The target is an HxlR family transcriptional regulator from an unclassified Pelosinus.

Target sequence: MKIRSEFTCPLELTLDMISGKWKPIIIWRLRLGKQQLSTLNKDIQGINQKMLIQHLSELIECGIVEKITYLGYPLKVEYFLTEIGFKFLEGLEVFQKIGQEYFNRYQGAVPQKEVII

Starting minibinder: MSIKEIVKEIAEYLESLYKKGELTLEEAEKAVKEKGYADADAFIVLAKSDAKEEDKEYQKNIRKLFEYLMIARKNQ

The two are predicted to dock like this:
Amino acid sequence: MKIRSEFTCPLELTLDMISGKWKPIIIWRLRLGKQQLSTLNKDIQGINQKMLIQHLSELIECGIVEKITYLGYPLKVEYFLTEIGFKFLEGLEVFQKIGQEYFNRYQGAVPQKEVII
Amino acid sequence: MSIKEIVKEIAEYLESLYKKGELTLEEAEKAVKEKGYADADAFIVLAKSDAKEEDKEYQKNIRKLFEYLMIARKNQ
Repeated sequence: MKIRSEFTCPLELTLDMISGKWKPIIIWRLRLGKQQLSTLNKDIQGINQKMLIQHLSELIECGIVEKITYLGYPLKVEYFLTEIGFKFLEGLEVFQKIGQEYFNRYQGAVPQKEVII
Repeated sequence: MSIKEIVKEIAEYLESLYKKGELTLEEAEKAVKEKGYADADAFIVLAKSDAKEEDKEYQKNIRKLFEYLMIARKNQ
């Protein structure tokens, strides 16, 4: 199980549910509503297809994301945030703002490769 | 192993299960998961996106995989 069975603080549970580099980014990309699998894969640079499907599966298992499959041929699969998923998004909006503030400071101190936000 | 080759292998495996009366959705999902894709529907969508229209054998195997998945789903 990816979520620990014992913890000292509920925050440990929520952090386990979105653990890793990609799960918060996937949630962020779903902020605008239902997204097709191909759109998510294209929009998230560096994630491979197997990894994306695995993370989506885990987010669904945790109740953060839901999937709709349109069973015609060809198949279409869309993903969207649940009510709980939108609560995680609210927290990630704060994290996004913090990240932007840190990025602004680092860009002013040490010029490096150009970063696209 | 390419996604094209994985599609062919899974389609043939599910066909063998079907002929033995052993095809279930659980077995179909397991076969896809063993190849590293946690979701059979997502896998088929990715395979269809990968396949060029003119690759008739690939398109045929994707269709076969889809049809056996639907059969497995109806038997649940």

All structures and binding effects described here are model predictions, and experiments might show something different.

## Variant 1: A42D + K48I

In the binder's third helix, Ala42 rested against target Ile53 and Lys48 against target Pro74. The variant was predicted to bind better and became the running best. Asp42 kept the Ile53 contact and added a salt bridge to target Lys67 and a hydrogen bond to target Tyr79. Ile48 lay along target Tyr73, Pro74 and Leu75, while binder Asp41 lost its hold on target Thr69. Either swap could have supplied the gain.

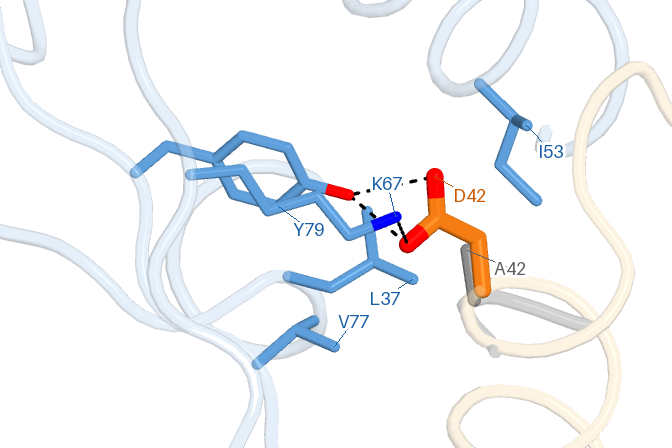
A42D, with the old side chain in gray, the new one in orange, and target residues including Ile53, Lys67 and Tyr79 in blue. In every panel, a dashed line is a polar contact in that particular model; the text counts only contacts that most of the models share.

## Variant 2: R63W + R73Q

In the binder's fourth helix, Arg63 lay against target Tyr73, and Arg73 grazed target Leu71. Predicted binding was weaker, and the swaps were dropped. Trp63 met target Gly72 and Leu75, while Gln73 had no lasting contact. The binder shifted, gaining some contacts but losing those of its Lys35 and Ala38 with target Lys50, Ile53 and Gln54. Accommodating the bulky indole may have caused the move.

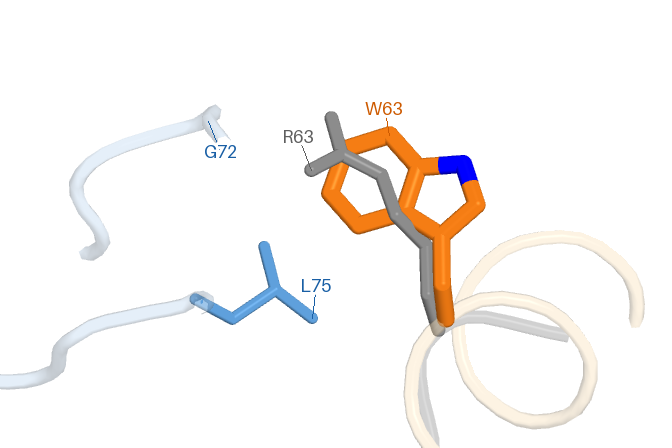
R63W near target Gly72 and Leu75, with the old binder laid onto the new pose.

## Variant 3: D41R

Binder Asp41 touched target Leu75 in the running best. Its replacement with arginine was computed to be strongly unfavorable and was not kept. The binder could no longer be placed reliably on the target. A long, positive side chain here would probably be repelled by nearby target Lys67.

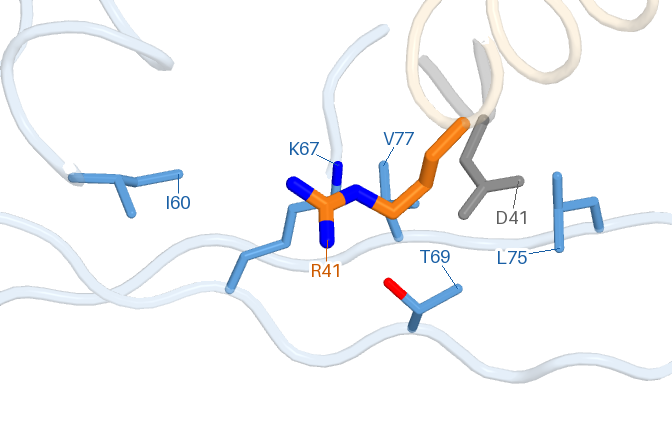
D41R laid onto the earlier pose, near target Lys67, Thr69 and Leu75.

## Variant 4: L46I + F66Y

Binder Leu46 contacted target Gln49, and binder Phe66 sat against target Tyr73 and Leu75. Predicted binding was greatly reduced, so the running best stood. No dependable pose emerged from which to read new contacts. Isoleucine branches close to the backbone and may have fitted the helix poorly, but this pair could not show which swap was responsible.

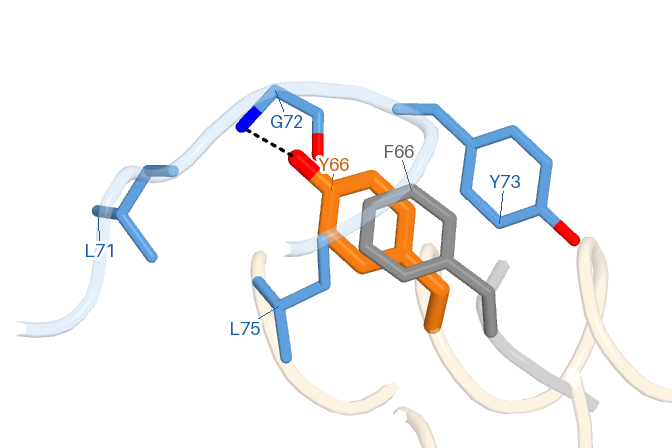
F66Y beside target Leu71, Gly72, Tyr73 and Leu75.

## Variant 5: D41E + F66Y

Binder Asp41 and Phe66 both touched target Leu75, and Phe66 also met target Tyr73. Predicted binding improved, and both swaps joined the running best. Glu41 formed a salt bridge with target Lys67 and a hydrogen bond with target Thr69, probably helped by its extra methylene. Tyr66 kept the ring contacts and hydrogen-bonded to the backbone of target Gly72. Its acceptance here pointed toward L46I as the trouble in variant 4.

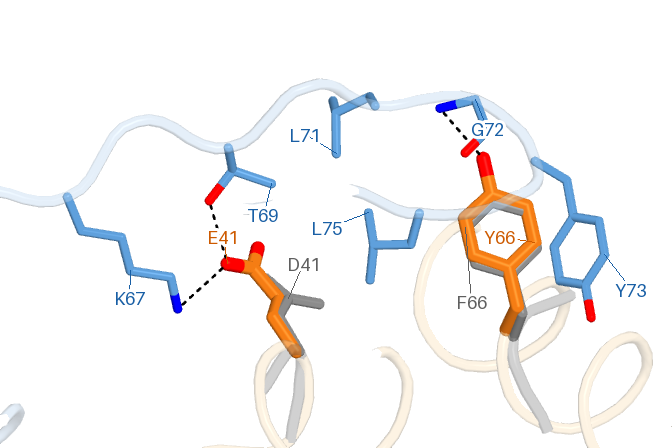
D41E + F66Y with target residues including Lys67, Thr69, Gly72 and Leu75.

## Variant 6: V45W + I62V

Binder Val45 nestled among target Leu37, Leu75, Lys76 and Val77, while binder Ile62 touched target Tyr73. This variant was predicted to bind far worse and was set aside. It had no well-defined position on the target. Tryptophan was probably too large for the space valine filled, although shortening residue 62 may also have mattered.

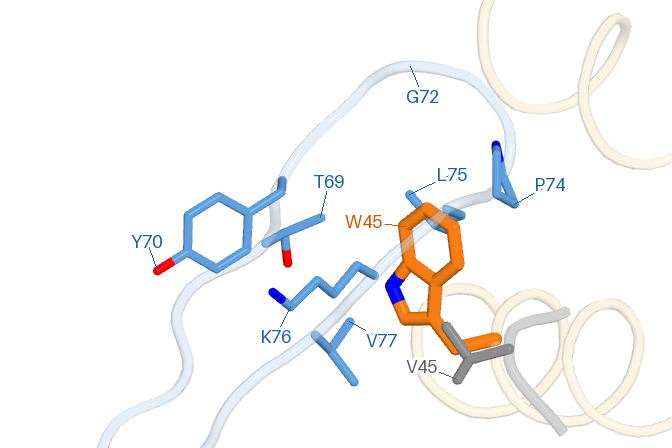
V45W laid onto the earlier pose, near target Leu75, Lys76 and Val77.

## Variant 7: E41R + I48E

Binder Glu41 bonded to target Lys67 and Thr69, and binder Ile48 covered the target loop from Tyr73 to Leu75. Predicted binding was much weaker, and neither swap was retained. The complex was too uncertain to assign contacts. As in variant 3, arginine probably replaced a favorable charge near Lys67 with a repulsive one. The effect of Glu48 could not be separated from that.

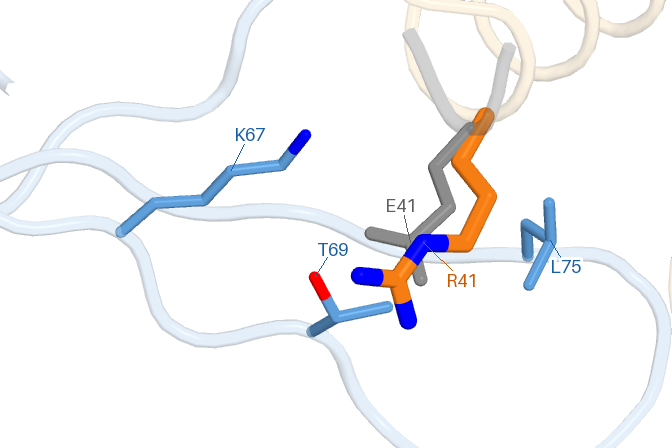
E41R with target Lys67, Thr69 and Leu75.

## Variant 8: D42A

This swap restored the binder's original alanine where Asp42 touched target Ile53 and bonded to target Lys67 and Tyr79. It was computed to be highly unfavorable, so Asp42 stayed. The binder adopted a different pose, with Ala42 only brushing Ile53. In this sequence, the carboxylate's bonds apparently helped hold the binder in position.

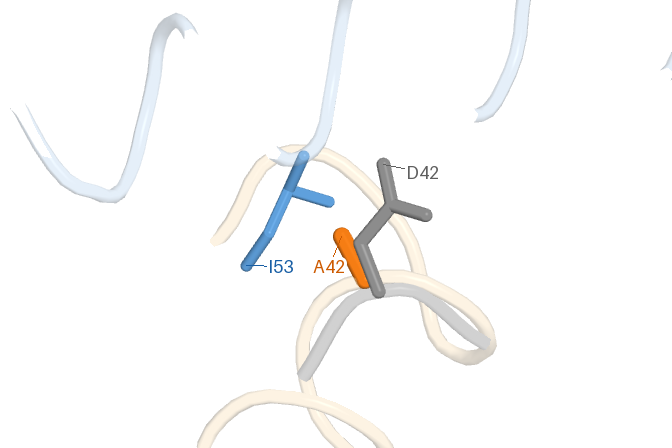
D42A beside target Ile53, with the old binder laid onto the new pose.

## Variant 9: E41M + V45F

Binder Glu41 paired with target Lys67 and Thr69, and binder Val45, one helical turn away, sat among target Leu37, Leu75, Lys76 and Val77. Predicted binding was sharply reduced, and the pair was discarded. No trustworthy arrangement of the complex was found. Methionine cannot form a salt bridge, and phenylalanine may have crowded the valine site, so both were plausible causes.

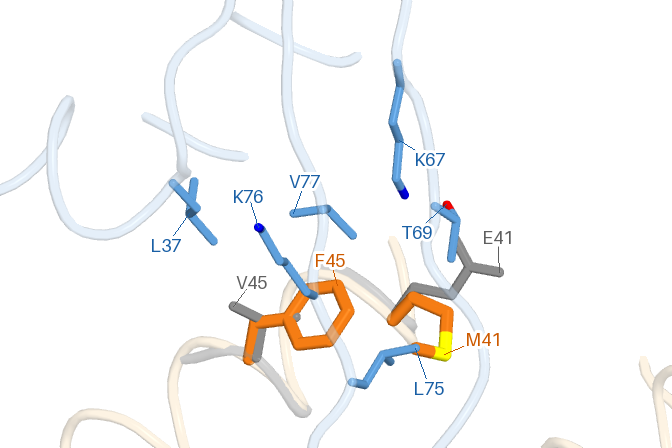
E41M + V45F laid onto the earlier pose, near target Leu37, Lys67, Thr69 and Val77.

## Variant 10: E41R + D42S

Binder Glu41 and Asp42 both formed salt bridges with target Lys67, and they hydrogen-bonded to target Thr69 and Tyr79, respectively. The variant was predicted to bind much worse, leaving the running best as it was. Its placement on the target was unresolved. Removing both acids while adding a positive charge probably made this face of the helix a poor match for Lys67.

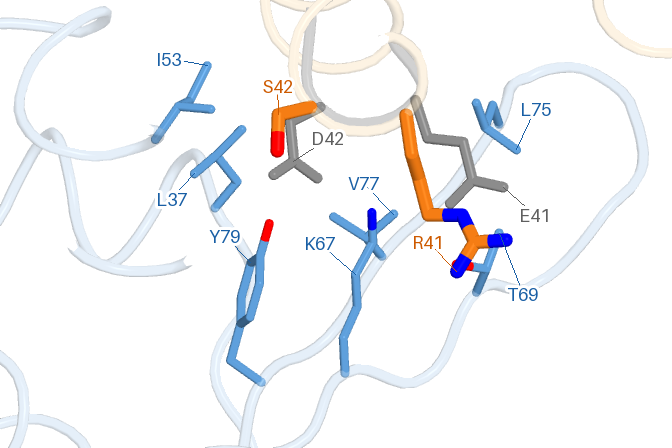
E41R + D42S laid onto the earlier pose, near target Lys67, Thr69 and Tyr79.

## Variant 11: I44V

Ile44, in the binder's third helix, leaned on target Leu75. Predicted binding was essentially unchanged, and the running best kept isoleucine. Val44 still reached Leu75, and binder Arg73 gained a contact with target Leu71. The extra carbon of isoleucine seemed to contribute little.

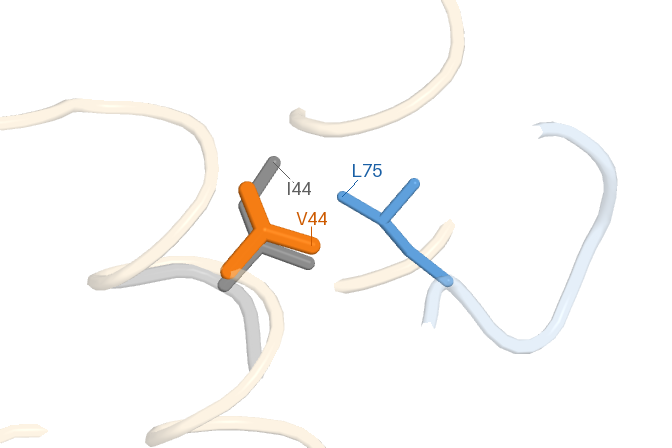
I44V next to target Leu75.

## Variant 12: V45L

Binder Val45, enclosed by target Leu37, Leu75, Lys76 and Val77, was this time swapped alone. Predicted binding was far weaker, and valine was retained. Leu45 contacted target Ile53 and Val77 in a shifted pose, which pulled binder Lys35 and Ala38 away from target Lys50, Ile53 and Gln54. Since leucine is also hydrophobic, the likely problem was size and shape, consistent with the tryptophan and phenylalanine variants.

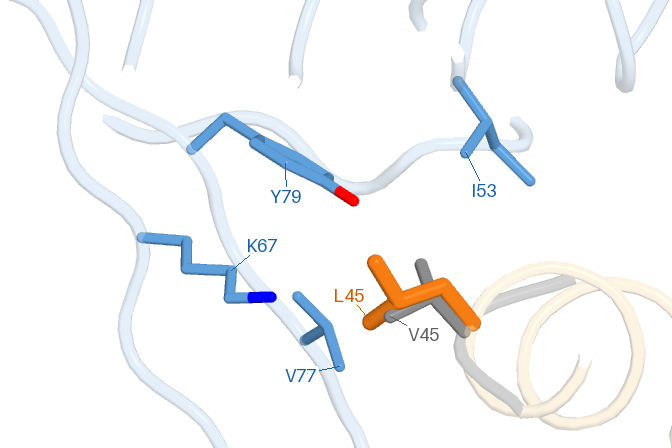
V45L near target Ile53, Lys67, Val77 and Tyr79, with the old binder laid onto the new pose.

## Variant 13: I48S

Binder Ile48 lay across target Tyr73, Pro74 and Leu75. With serine there, predicted binding was stronger, and this became the running best. Ser48 itself had no persistent target contact. Elsewhere, binder Asp42 and Leu46 reached target Leu37, and Asp42 settled against target Tyr79. Binder Ile62 left target Tyr73, and binder Tyr66 lost its hydrogen bond to target Gly72. The smaller residue may have let the third helix seat more closely.

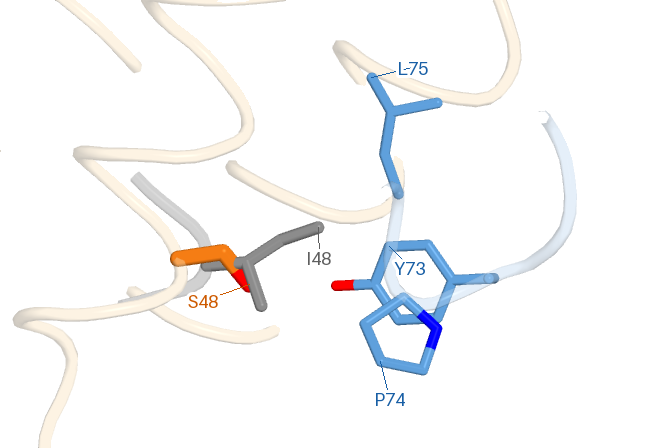
I48S beside target Tyr73, Pro74 and Leu75.

## Variant 14: E41I + V45A

Binder Glu41 was bonded to target Lys67 and Thr69, and binder Val45 filled the space by target Leu37, Leu75, Lys76 and Val77. The pair was computed to be unfavorable and was not carried forward. Ile41 and Ala45 each touched only Leu75, and binder Asp42 and Leu46 also lost contacts. The missing polar bonds, an underfilled valine site, or both could explain the decline.

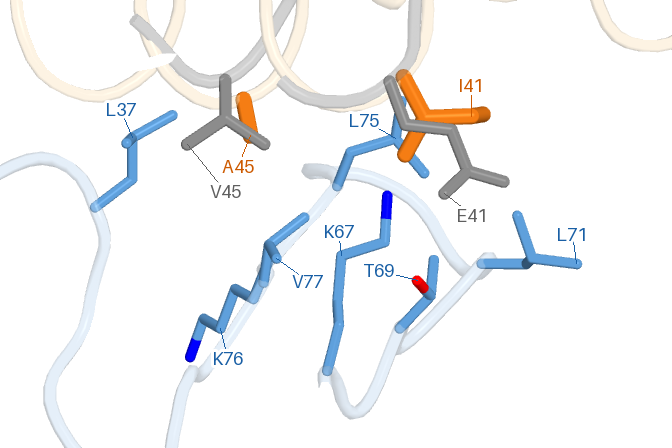
E41I + V45A with target residues including Leu37, Lys67, Thr69, Leu75 and Val77.

## Variant 15: R63Y

Binder Arg63 rested against target Tyr73. The tyrosine variant was predicted to bind worse, so arginine remained. Tyr63 still touched Tyr73, but more distant contacts disappeared, including a hydrogen bond from binder Asp50 to target Gln49. Arginine's positive charge may suit the aromatic ring better, though the local contacts did not explain the result.

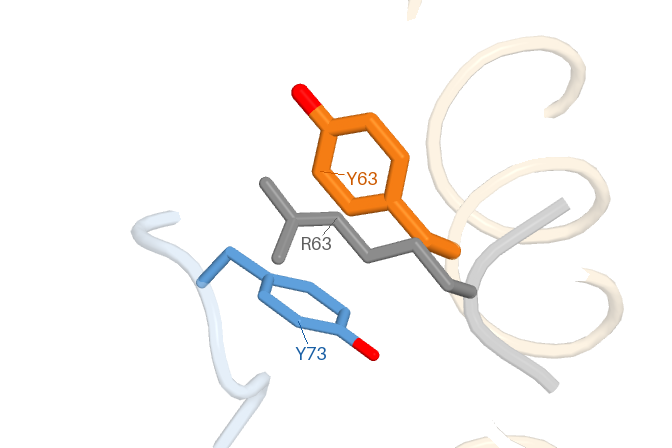
R63Y next to target Tyr73.

## Variant 16: D42A + Y66F

Both swaps restored starting residues. Binder Asp42 engaged target Leu37, Ile53, Lys67 and Tyr79, while binder Tyr66 lay along the target loop and now hydrogen-bonded to the backbone of Leu71. Predicted binding was about the same, and the running best stood. Ala42 touched only Ile53, and Phe66 kept target Gly72, Tyr73 and Leu75. The lost polar bonds appeared dispensable here, unless the swaps offset each other.

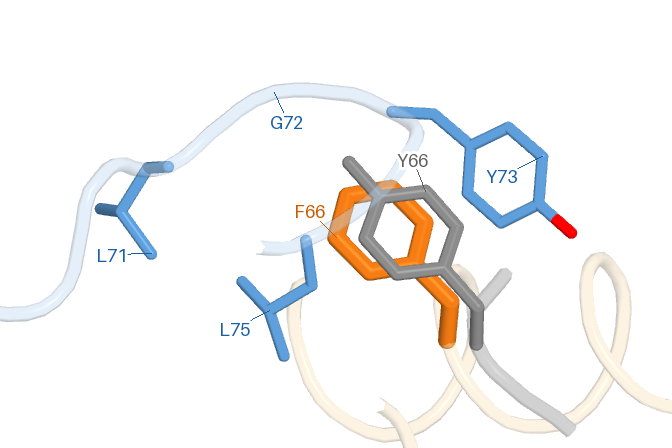
Y66F beside target Leu71, Gly72, Tyr73 and Leu75.

## Variant 17: D42A

Binder Asp42, with its bonds to target Lys67 and Tyr79, was replaced while binder Tyr66 stayed. Predicted binding was effectively unchanged, and the swap was not adopted. Ala42 retained only target Ile53, and binder Val45 and Leu46 lost target Leu37.

The same swap had been very costly in variant 8, where the sole difference was Ile48 in place of Ser48. The need for Asp42 thus seemed to depend on residue 48. The similar outcome of variant 16 also suggested that the Tyr66 hydroxyl added little, at least alongside Ala42.

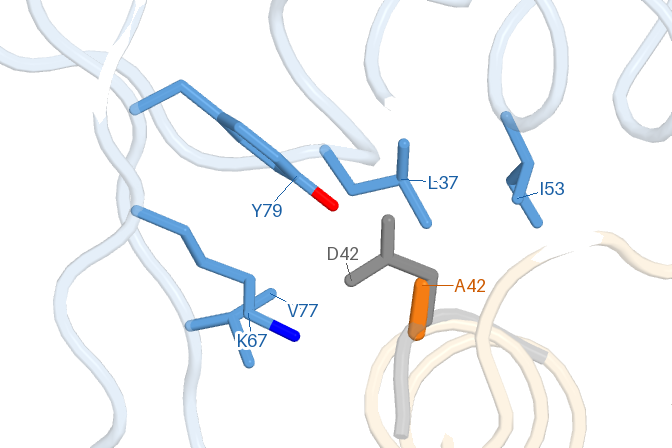
D42A with target Leu37, Ile53, Lys67, Val77 and Tyr79.

## Variant 18: S49V

Ser49, in the binder's third helix, made only glancing contact with target Ser38. The valine variant was predicted to bind far worse, and the running best kept serine. Val49 just skimmed target Gln49. Binder Asp42 no longer rested against target Tyr79, binder Leu46 left target Asn41, and binder Asp50 lost its hydrogen bond to Gln49. The bulkier, branched side chain may have kept the helix from seating closely, although its own light contact did not explain so large a drop.

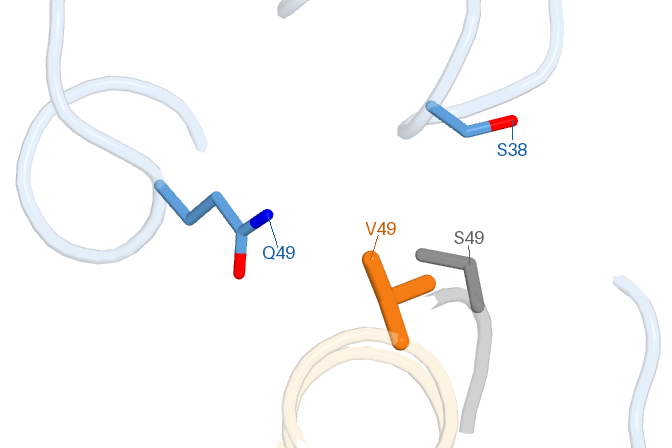
S49V beside target Ser38 and Gln49.

## The final design

Variant 13 was the best overall. It differed from the start by D41E + A42D + K48S + F66Y and was predicted to bind far better, with a confidently modelled interface.

Final sequence: MSIKEIVKEIAEYLESLYKKGELTLEEAEKAVKEKGYADAEDFIVLASSDAKEEDKEYQKNIRKLYEYLMIARKNQ

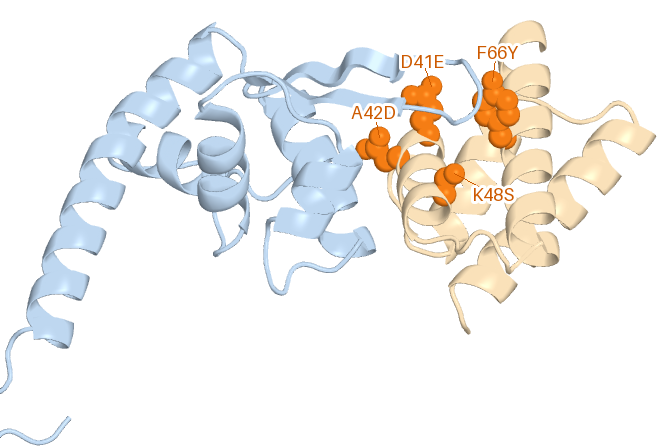
The final complex, with the target in pale blue, the binder in pale orange, and side chains that differ from the start as orange spheres.

## What this target wants from a binder

The predictions favored a third helix that combined acidic side chains with a compact hydrophobic one. At binder position 41, glutamate reached target Lys67 and Thr69, although its benefit was never isolated from F66Y. Binder Asp39 and Asp42 also paired with Lys67. Aspartate was the safer choice at 42, since alanine matched it with Ser48 but fell far short with Ile48. Valine was favored at 45, among target Leu37, Leu75, Lys76 and Val77. At 48, a small serine was preferred to isoleucine, even though isoleucine touched the target more, and serine was also favored at 49.

In the fourth helix, the predictions favored arginine over tyrosine at binder position 63, facing target Tyr73. Either tyrosine or phenylalanine served at 66, against the target loop from Leu71 to Leu75. Back in the third helix, position 44 accepted isoleucine or valine, while the case for keeping leucine at 46 rested on a paired swap.

The predictions argued most strongly against arginine at 41, side chains larger than valine at 45, and valine at 49. Both variants whose shifted poses pulled binder Lys35 and Ala38 off target Lys50, Ile53 and Gln54 were also predicted to bind worse, so that edge of the interface appears worth preserving.